Q: Here are a nanobody and its target, TsaB from Candidatus Kuenenbacteria, a subunit of a tRNA-modifying complex.

Target: MILFINTASSENITLALLDGKGEILVKKKIAAKYKQSEKLLVGIDRLMGGRKNLKKLIGIIAVKGPGSFTALRIGITTANTMAFGLRIPVVGVTDGLLEKLIKEGVSNLKKAKVGNYVMPEYGAEPNITTKKQ

Starting nanobody: QVQLQESGGGLVQPGGSLRLSCAASGSFLSAYTMGWYRQAPGKQREQVATINFLGLTNYADSVKGRFTISRDNAKNTVYLQMNSLKPEDTAVYYCNAARDTDDLGLDESWGQGTQVTVSS

Predicted starting complex, target first:
Amino acid sequence: MILFINTASSENITLALLDGKGEILVKKKIAAKYKQSEKLLVGIDRLMGGRKNLKKLIGIIAVKGPGSFTALRIGITTANTMAFGLRIPVVGVTDGLLEKLIKEGVSNLKKAKVGNYVMPEYGAEPNITTKKQ
Amino acid sequence: QVQLQESGGGLVQPGGSLRLSCAASGSFLSAYTMGWYRQAPGKQREQVATINFLGLTNYADSVKGRFTISRDNAKNTVYLQMNSLKPEDTAVYYCNAARDTDDLGLDESWGQGTQVTVSS
């Protein structure tokens, strides 16, 4: 399964689980004006039916913009941390409708390597390859 | 409003097996996360096993490898297969149906419970 995370809005979170072909298995929109980090983690836990099922993920798609910088950072940090712990690829996507974001994300996952991270900026490389600041 | 009725409890010797059933009426279970919970005398109710709307399962560490939750949407029924039963498994077992509200609250229904007693 592939996890899709969109926290670009400061008011709600969109999560989806996809099969290996990118078909939507379930989509959830969560009201998240407050406690966005906590609600993101609870939402993922409930979608997966518990934390042990995170091992069934083969990739993560995170929206990296446009949107609220604070809200985007929450989703991207969660996606990167999960990808690191699970040793799976994570990719960023920008702009467009949900179906287009998913299609782009699934395509990018086929080319992705474990260890690359999503940045909230304009396609920036992981911090390992960029100068500080 | 979903209504839940458990069955299949009883007396069993250590090492024995039981299969609990939870029949639902008033709504289809396909949209719900179903669960089995248990409460021993003097203890708080604890989660035993859950199965969500995608069929993903979760088990308490104490029952992992011995218990299996399953669902049969055609019969609107959820099961708990309990193998290698221990005296510590003695409790009232409750069926639960839950679905998320938009704010991640829970819309829950509970069964009346069925007694499981594991004794030599």

Where do they meet?

A: On target strands carrying Leu25, Val26 and Lys28 through Ala31, and helices carrying Lys39, Val42, Arg46 and Lys56. The site mixes hydrophobic patches with positive charges. The nanobody, which receives every mutation, reaches it through its CDR2 and CDR3 loops. Numbering is sequential along each chain, with no antibody scheme. All structures and binding effects here come from computation rather than measurement.

Q: The first round changes asparagine 52 to glutamine and leucine 104 to valine. Asn52, in CDR2, hydrogen-bonds to target Leu47's backbone and rests on Gly49. Leu104, in CDR3, lies against target Ile30, Lys39 and Val42, while its backbone hydrogen-bonds to Arg46. Is this favourable?

A: No, it is predicted to be unfavourable, and no reliable binding arrangement emerges. Glutamine may overshoot the hydrogen bond, or valine may underfill the patch.

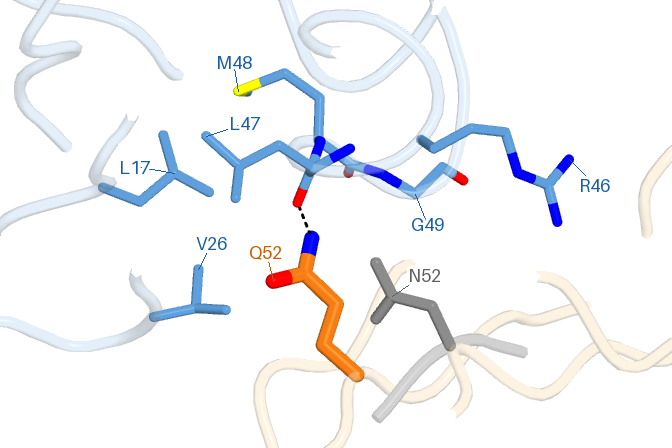
Asparagine 52 to glutamine near target Leu47 and Gly49, with old side chains gray, new ones orange and target residues blue in all close-ups. Only one of the repeated predictions is pictured each time, with dashes for its possible hydrogen bonds; a bond that most other predictions lack is treated as absent in the text.

Q: Any binding benefit from leucine 104 to phenylalanine, on that Ile30 and Val42 patch of the target?

A: None, it is a predicted liability, and the placement becomes uncertain. A rigid ring may not fit where leucine does.

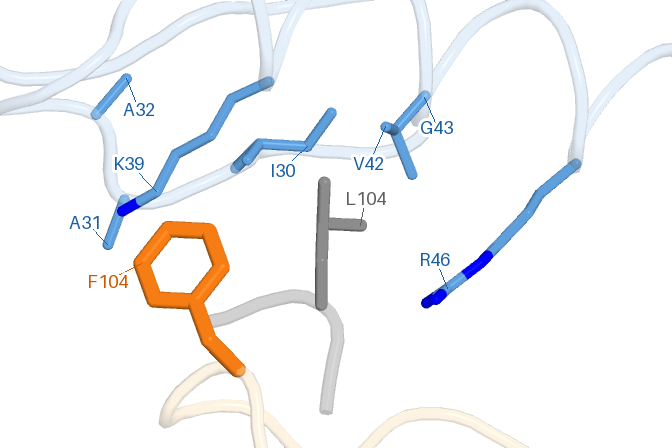
Leucine 104 to phenylalanine, overlaid on the earlier pose, near target Ile30 and Val42.

Q: In CDR2, Leu54 nestles against target Leu17, Leu25 and Val26. Does leucine 54 to methionine compromise recognition?

A: Yes, predicted recognition suffers, with no dependable pose. This hydrophobic patch may prefer a compact, branched side chain to a long, flexible one.

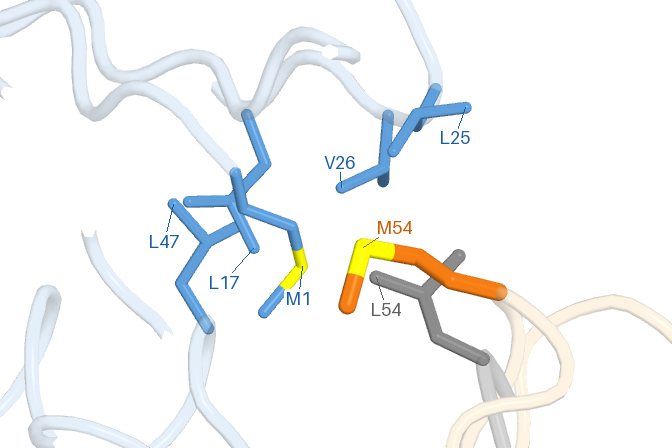
Leucine 54 to methionine near target Leu17, Leu25 and Val26.

Q: Also in CDR2, Leu56 contacts target Met1, Met48, Asn53 and Lys56, while Asn58 grazes Gly49, Gly50 and Lys52. Can I order leucine 56 to proline with asparagine 58 to lysine without losing binding?

A: No, binding is expected to drop, and the pose is unresolved. Proline could distort the loop, and lysine brings positive charge toward target Lys52.

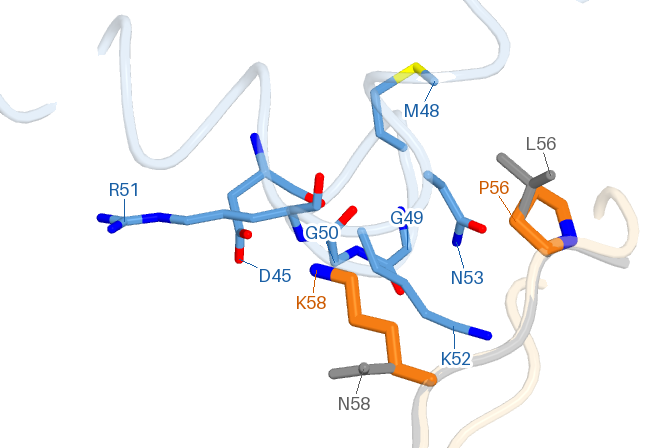
Leucine 56 to proline and asparagine 58 to lysine, overlaid on the earlier pose, near target Met48 and Lys52.

Q: In CDR3, Asp103 brushes target Ala31 and Lys39, beside the patch Leu104 covers. Does aspartate 103 to glutamine with leucine 104 to proline make the binder stickier?

A: No, less sticky in the prediction, with no trustworthy placement. Losing a negative charge near target Lys39 or constraining the backbone could each contribute.

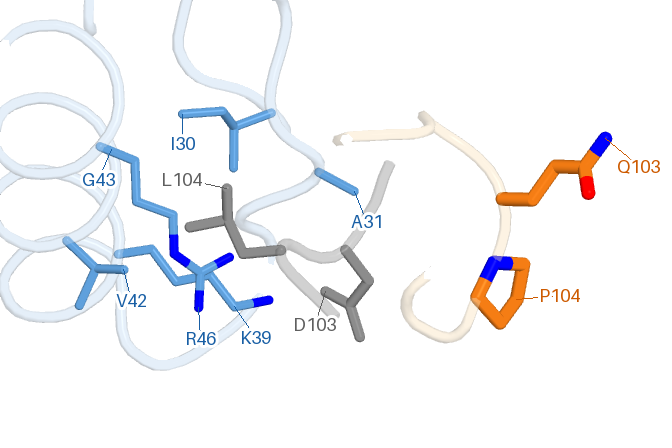
Aspartate 103 to glutamine and leucine 104 to proline, overlaid on the earlier pose, near target Ala31, Lys39 and Val42.

Q: Asp100, in CDR3, forms salt bridges with target Lys28 and Arg46. Explain whether aspartate 100 to glutamate, with leucine 104 to alanine at the target's Val42 patch, gains or loses affinity.

A: It loses predicted affinity and lacks a convincing pose. Glutamate keeps the charge but may misplace it, while alanine offers little hydrophobic surface. The starting nanobody remains the best design so far.

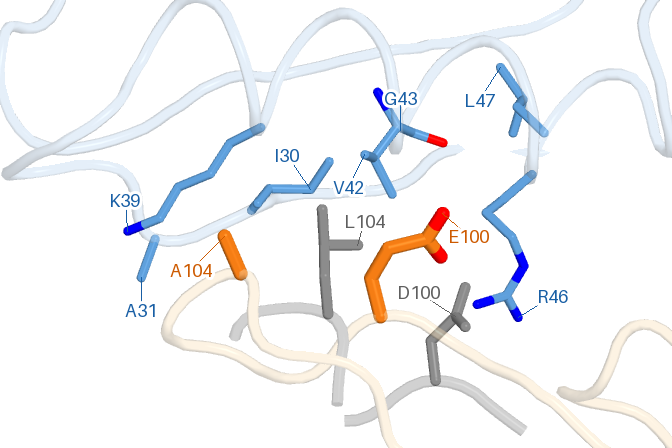
Aspartate 100 to glutamate and leucine 104 to alanine near target Ile30, Val42 and Arg46.

Q: Asn52 has its hydrogen bond to target Leu47, and Asp102, in CDR3, pairs backbone to backbone with target Ala31. Is asparagine 52 to threonine with aspartate 102 to tyrosine favourable?

A: Yes, the prediction is favourable, and both carry forward. Thr52 gives up the hydrogen bond and only skims target Arg46, Leu47 and Gly49. Tyr102 keeps the backbone pairing and lies along target Lys29, Ile30 and Ala31. That added surface may explain the gain, though neither mutation is tested alone.

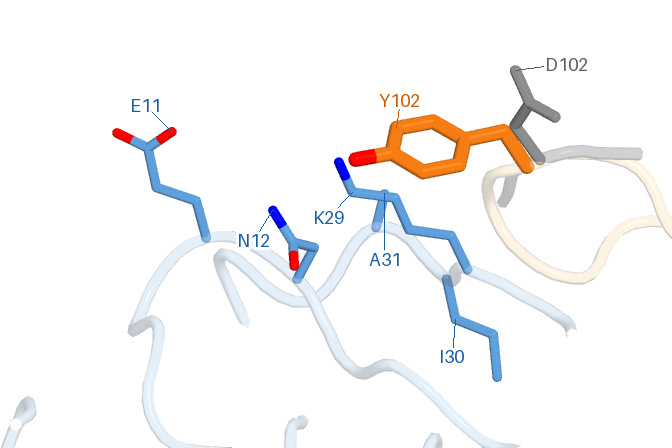
Aspartate 102 to tyrosine near target Lys29, Ile30 and Ala31.

Q: On this new design, Leu104 still touches target Ile30, Lys39, Val42 and Arg46. Any benefit from leucine 104 to proline alone?

A: None, it is a large predicted liability, leaving the pose in doubt. Proline probably covers less of the patch and may bend the backbone away from target Arg46.

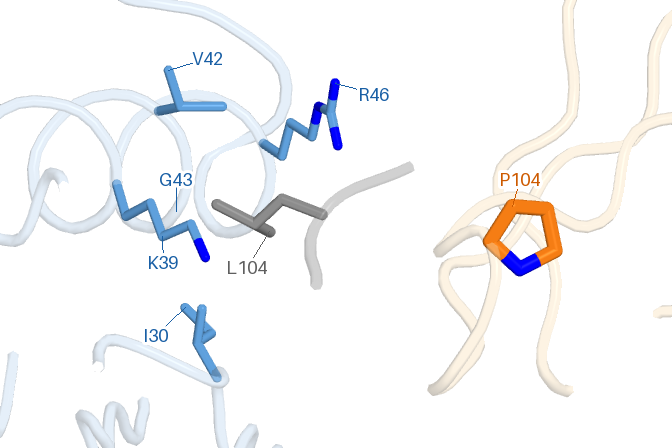
Leucine 104 to proline, overlaid on the earlier pose, near target Val42 and Arg46.

Q: Phe53, in CDR2, leans on target Val26. Does phenylalanine 53 to valine compromise recognition?

A: No, predicted recognition improves greatly, making this the best design so far. Val53 hardly reaches target Val26, so the contacts don't explain the gain. Perhaps the ring hinders the loop's seating.

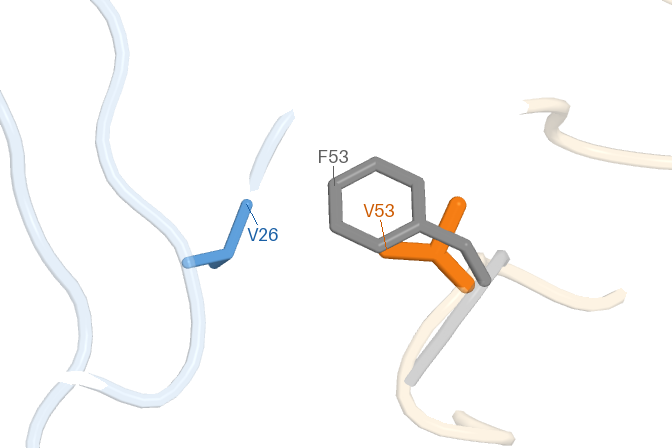
Phenylalanine 53 to valine near target Val26.

Q: Asn58 only grazes target Gly49, Gly50 and Lys52. Can I order asparagine 58 to lysine alone without losing binding?

A: No, predicted binding drops sharply, and no reliable pose remains. Repulsion from target Lys52 or crowding at the glycine loop could be responsible, so light contact need not mean freedom to mutate.

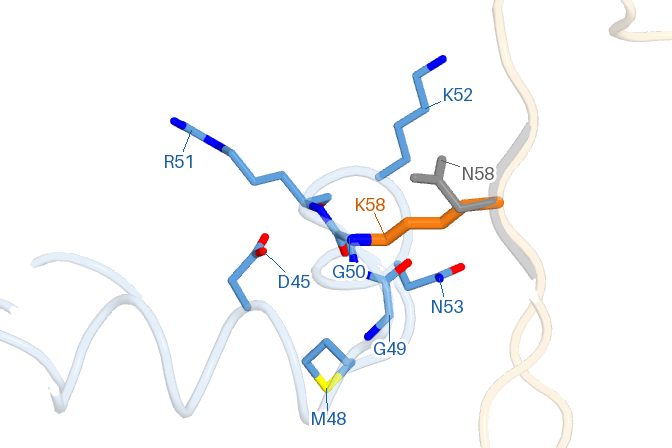
Asparagine 58 to lysine, overlaid on the earlier pose, near target Gly49, Gly50 and Lys52.

Q: Val53 has just its faint contact with target Val26. Does valine 53 to glutamate make the binder stickier?

A: No, it is predicted to be about equally sticky, so valine stays. Glu53 rests on target Val26 and forms a salt bridge with Lys28, but the cost of shedding water from those charges may cancel the benefit.

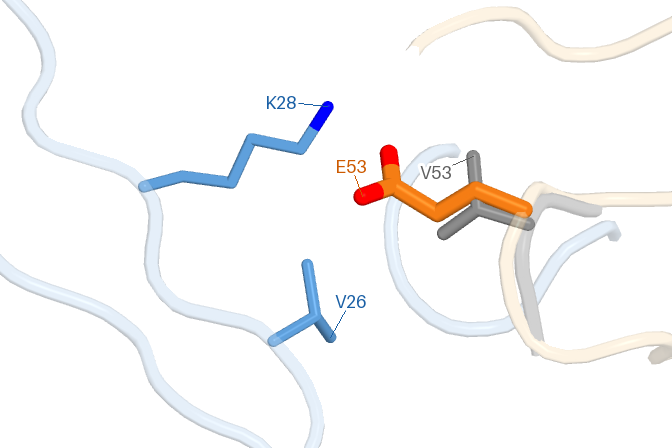
Valine 53 to glutamate near target Val26 and Lys28.

Q: Thr52 skims target Arg46 through Gly49, and Leu104's patch now includes target Gly43. Explain whether threonine 52 to isoleucine with leucine 104 to glutamate gains or loses affinity.

A: It loses much predicted affinity, and its placement is uncertain. Glutamate would put charge against hydrophobic target Ile30 and Val42, and isoleucine may crowd its spot.

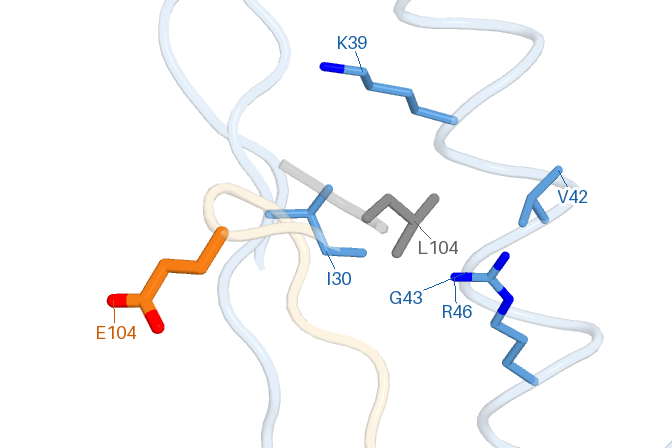
Leucine 104 to glutamate, overlaid on the earlier pose, near target Ile30 and Val42.

Q: With Leu104 holding that patch and target Arg46, is leucine 104 to phenylalanine favourable in the current design?

A: No, it is predicted to be strongly unfavourable. Phe104 still meets target Ile30, Lys39 and Val42, but loses Gly43 and the hydrogen bond to Arg46. The binder's Leu106 also leaves that arginine, suggesting the ring displaces CDR3.

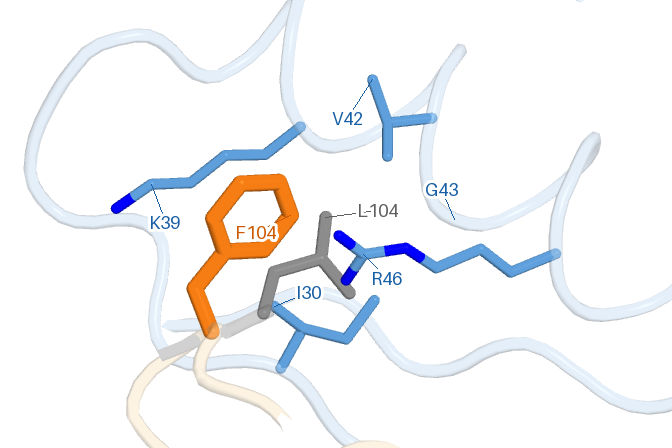
Leucine 104 to phenylalanine near target Ile30, Val42 and Arg46.

Q: Asn58 borders the target's glycine loop, and Leu106, in CDR3, rests on target Arg46. Any benefit from asparagine 58 to histidine with leucine 106 to tyrosine?

A: None, the pair is a large predicted liability. His58 brushes target Gly49 and Lys52, while Tyr106 keeps the Arg46 contact and adds a hydrogen bond to it. These contacts don't account for the loss.

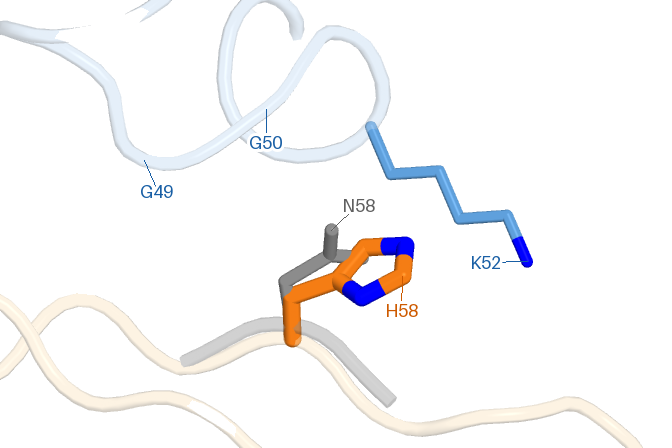
Asparagine 58 to histidine near target Gly49, Gly50 and Lys52.

Q: Leu56 covers target Met1, Met48, Asn53 and Lys56, and Leu104 the target's Val42 patch. Does leucine 56 to glutamate with leucine 104 to tyrosine compromise recognition?

A: Yes, severely in the prediction, with no credible pose. Charge probably suits the methionines poorly, and tyrosine may share phenylalanine's trouble fitting.

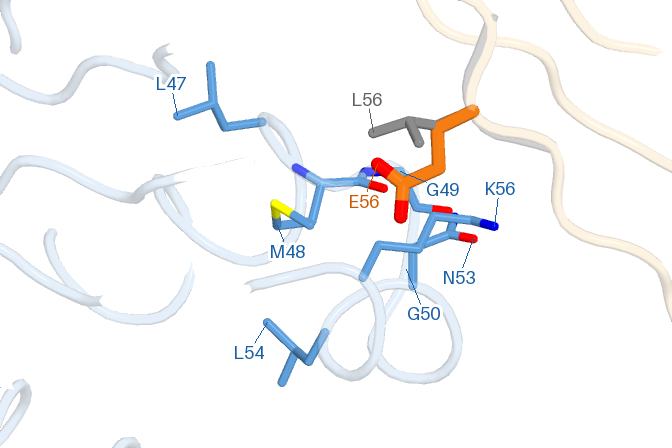
Leucine 56 to glutamate, overlaid on the earlier pose, near target Met48, Asn53 and Lys56.

Q: Phe28, in CDR1, has no lasting target contact, while Leu54 touches target Leu17, Leu25 and Val26. Can I order phenylalanine 28 to proline with leucine 54 to valine without losing binding?

A: Yes, binding is expected to improve, and both carry forward. Pro28 makes no lasting contact either. Val54 trades target Leu17 for Met1, keeping Leu25 and Val26, and the binder's Val53 now settles onto Val26. A shorter side chain may let CDR2 sit closer, though proline could help indirectly.

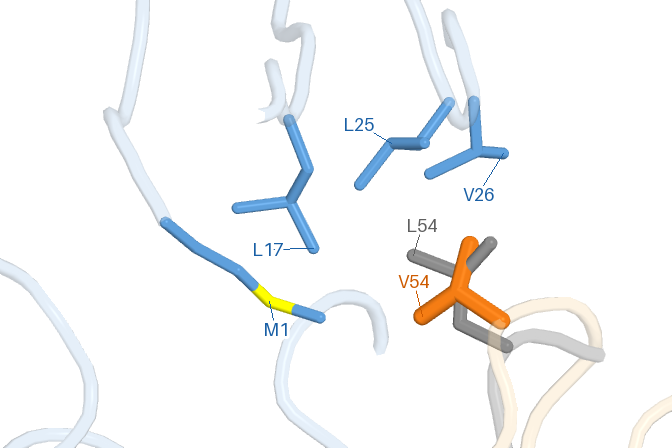
Leucine 54 to valine near target Met1, Leu17, Leu25 and Val26.

Q: Thr52 skims target Arg46 through Gly49, and Tyr102 lies along target Lys29 through Ala31. Does threonine 52 to serine with tyrosine 102 to leucine make the binder stickier?

A: No, far less sticky in the prediction, and the pose becomes unreliable. Leucine may cover the strand less well, or serine may loosen CDR2.

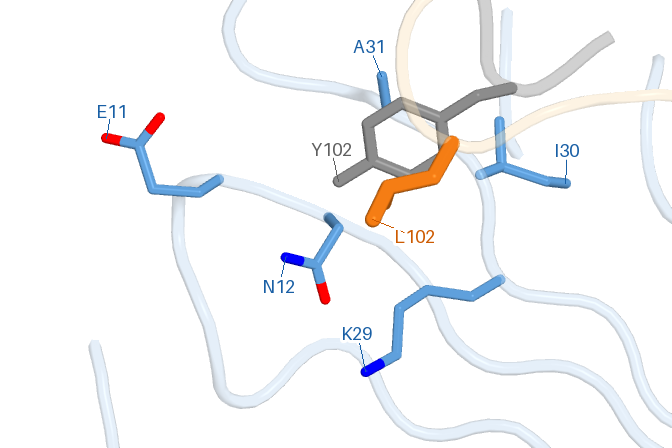
Tyrosine 102 to leucine near target Lys29, Ile30 and Ala31.

Q: Which design is best overall?

A: The one carrying Pro28, Thr52, Val53, Val54 and Tyr102. It is predicted to bind far better than the start, with a confidently modelled interface.

Final nanobody: QVQLQESGGGLVQPGGSLRLSCAASGSPLSAYTMGWYRQAPGKQREQVATITVVGLTNYADSVKGRFTISRDNAKNTVYLQMNSLKPEDTAVYYCNAARDTYDLGLDESWGQGTQVTVSS

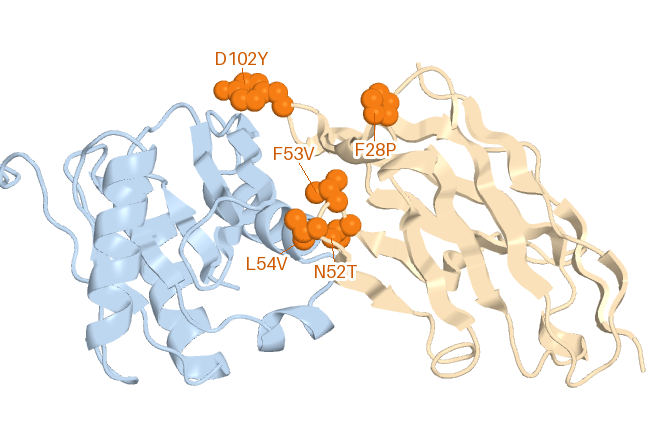
The whole final complex, with the target pale blue, the binder pale orange and side chains differing from the start as orange spheres.

Q: What does this target want from a binder?

A: In CDR3, the predictions favour Leu104 on target Ile30 and Val42, with Leu106 against Arg46 and Asp100 bridging Lys28 and Arg46. Tyr102 adds broad contact along the target strand while pairing with Ala31's backbone.

In CDR2, they favour compact side chains at 53 and 54 beside target Val26, though 53 also accepts glutamate, and hydrophobic Leu56 against the target's methionines. Thr57's backbone hydrogen-bonds to target Asn53, Asn58 hydrogen-bonds to target Gly49's backbone, and framework Asp61 forms a salt bridge with target Lys52.

They disfavour phenylalanine at binder position 53, methionine at 54, lysine at 58, and phenylalanine or proline at 104, where no variant that replaces leucine helps. Charge on the hydrophobic patches also looks risky, although that evidence comes only from paired mutations.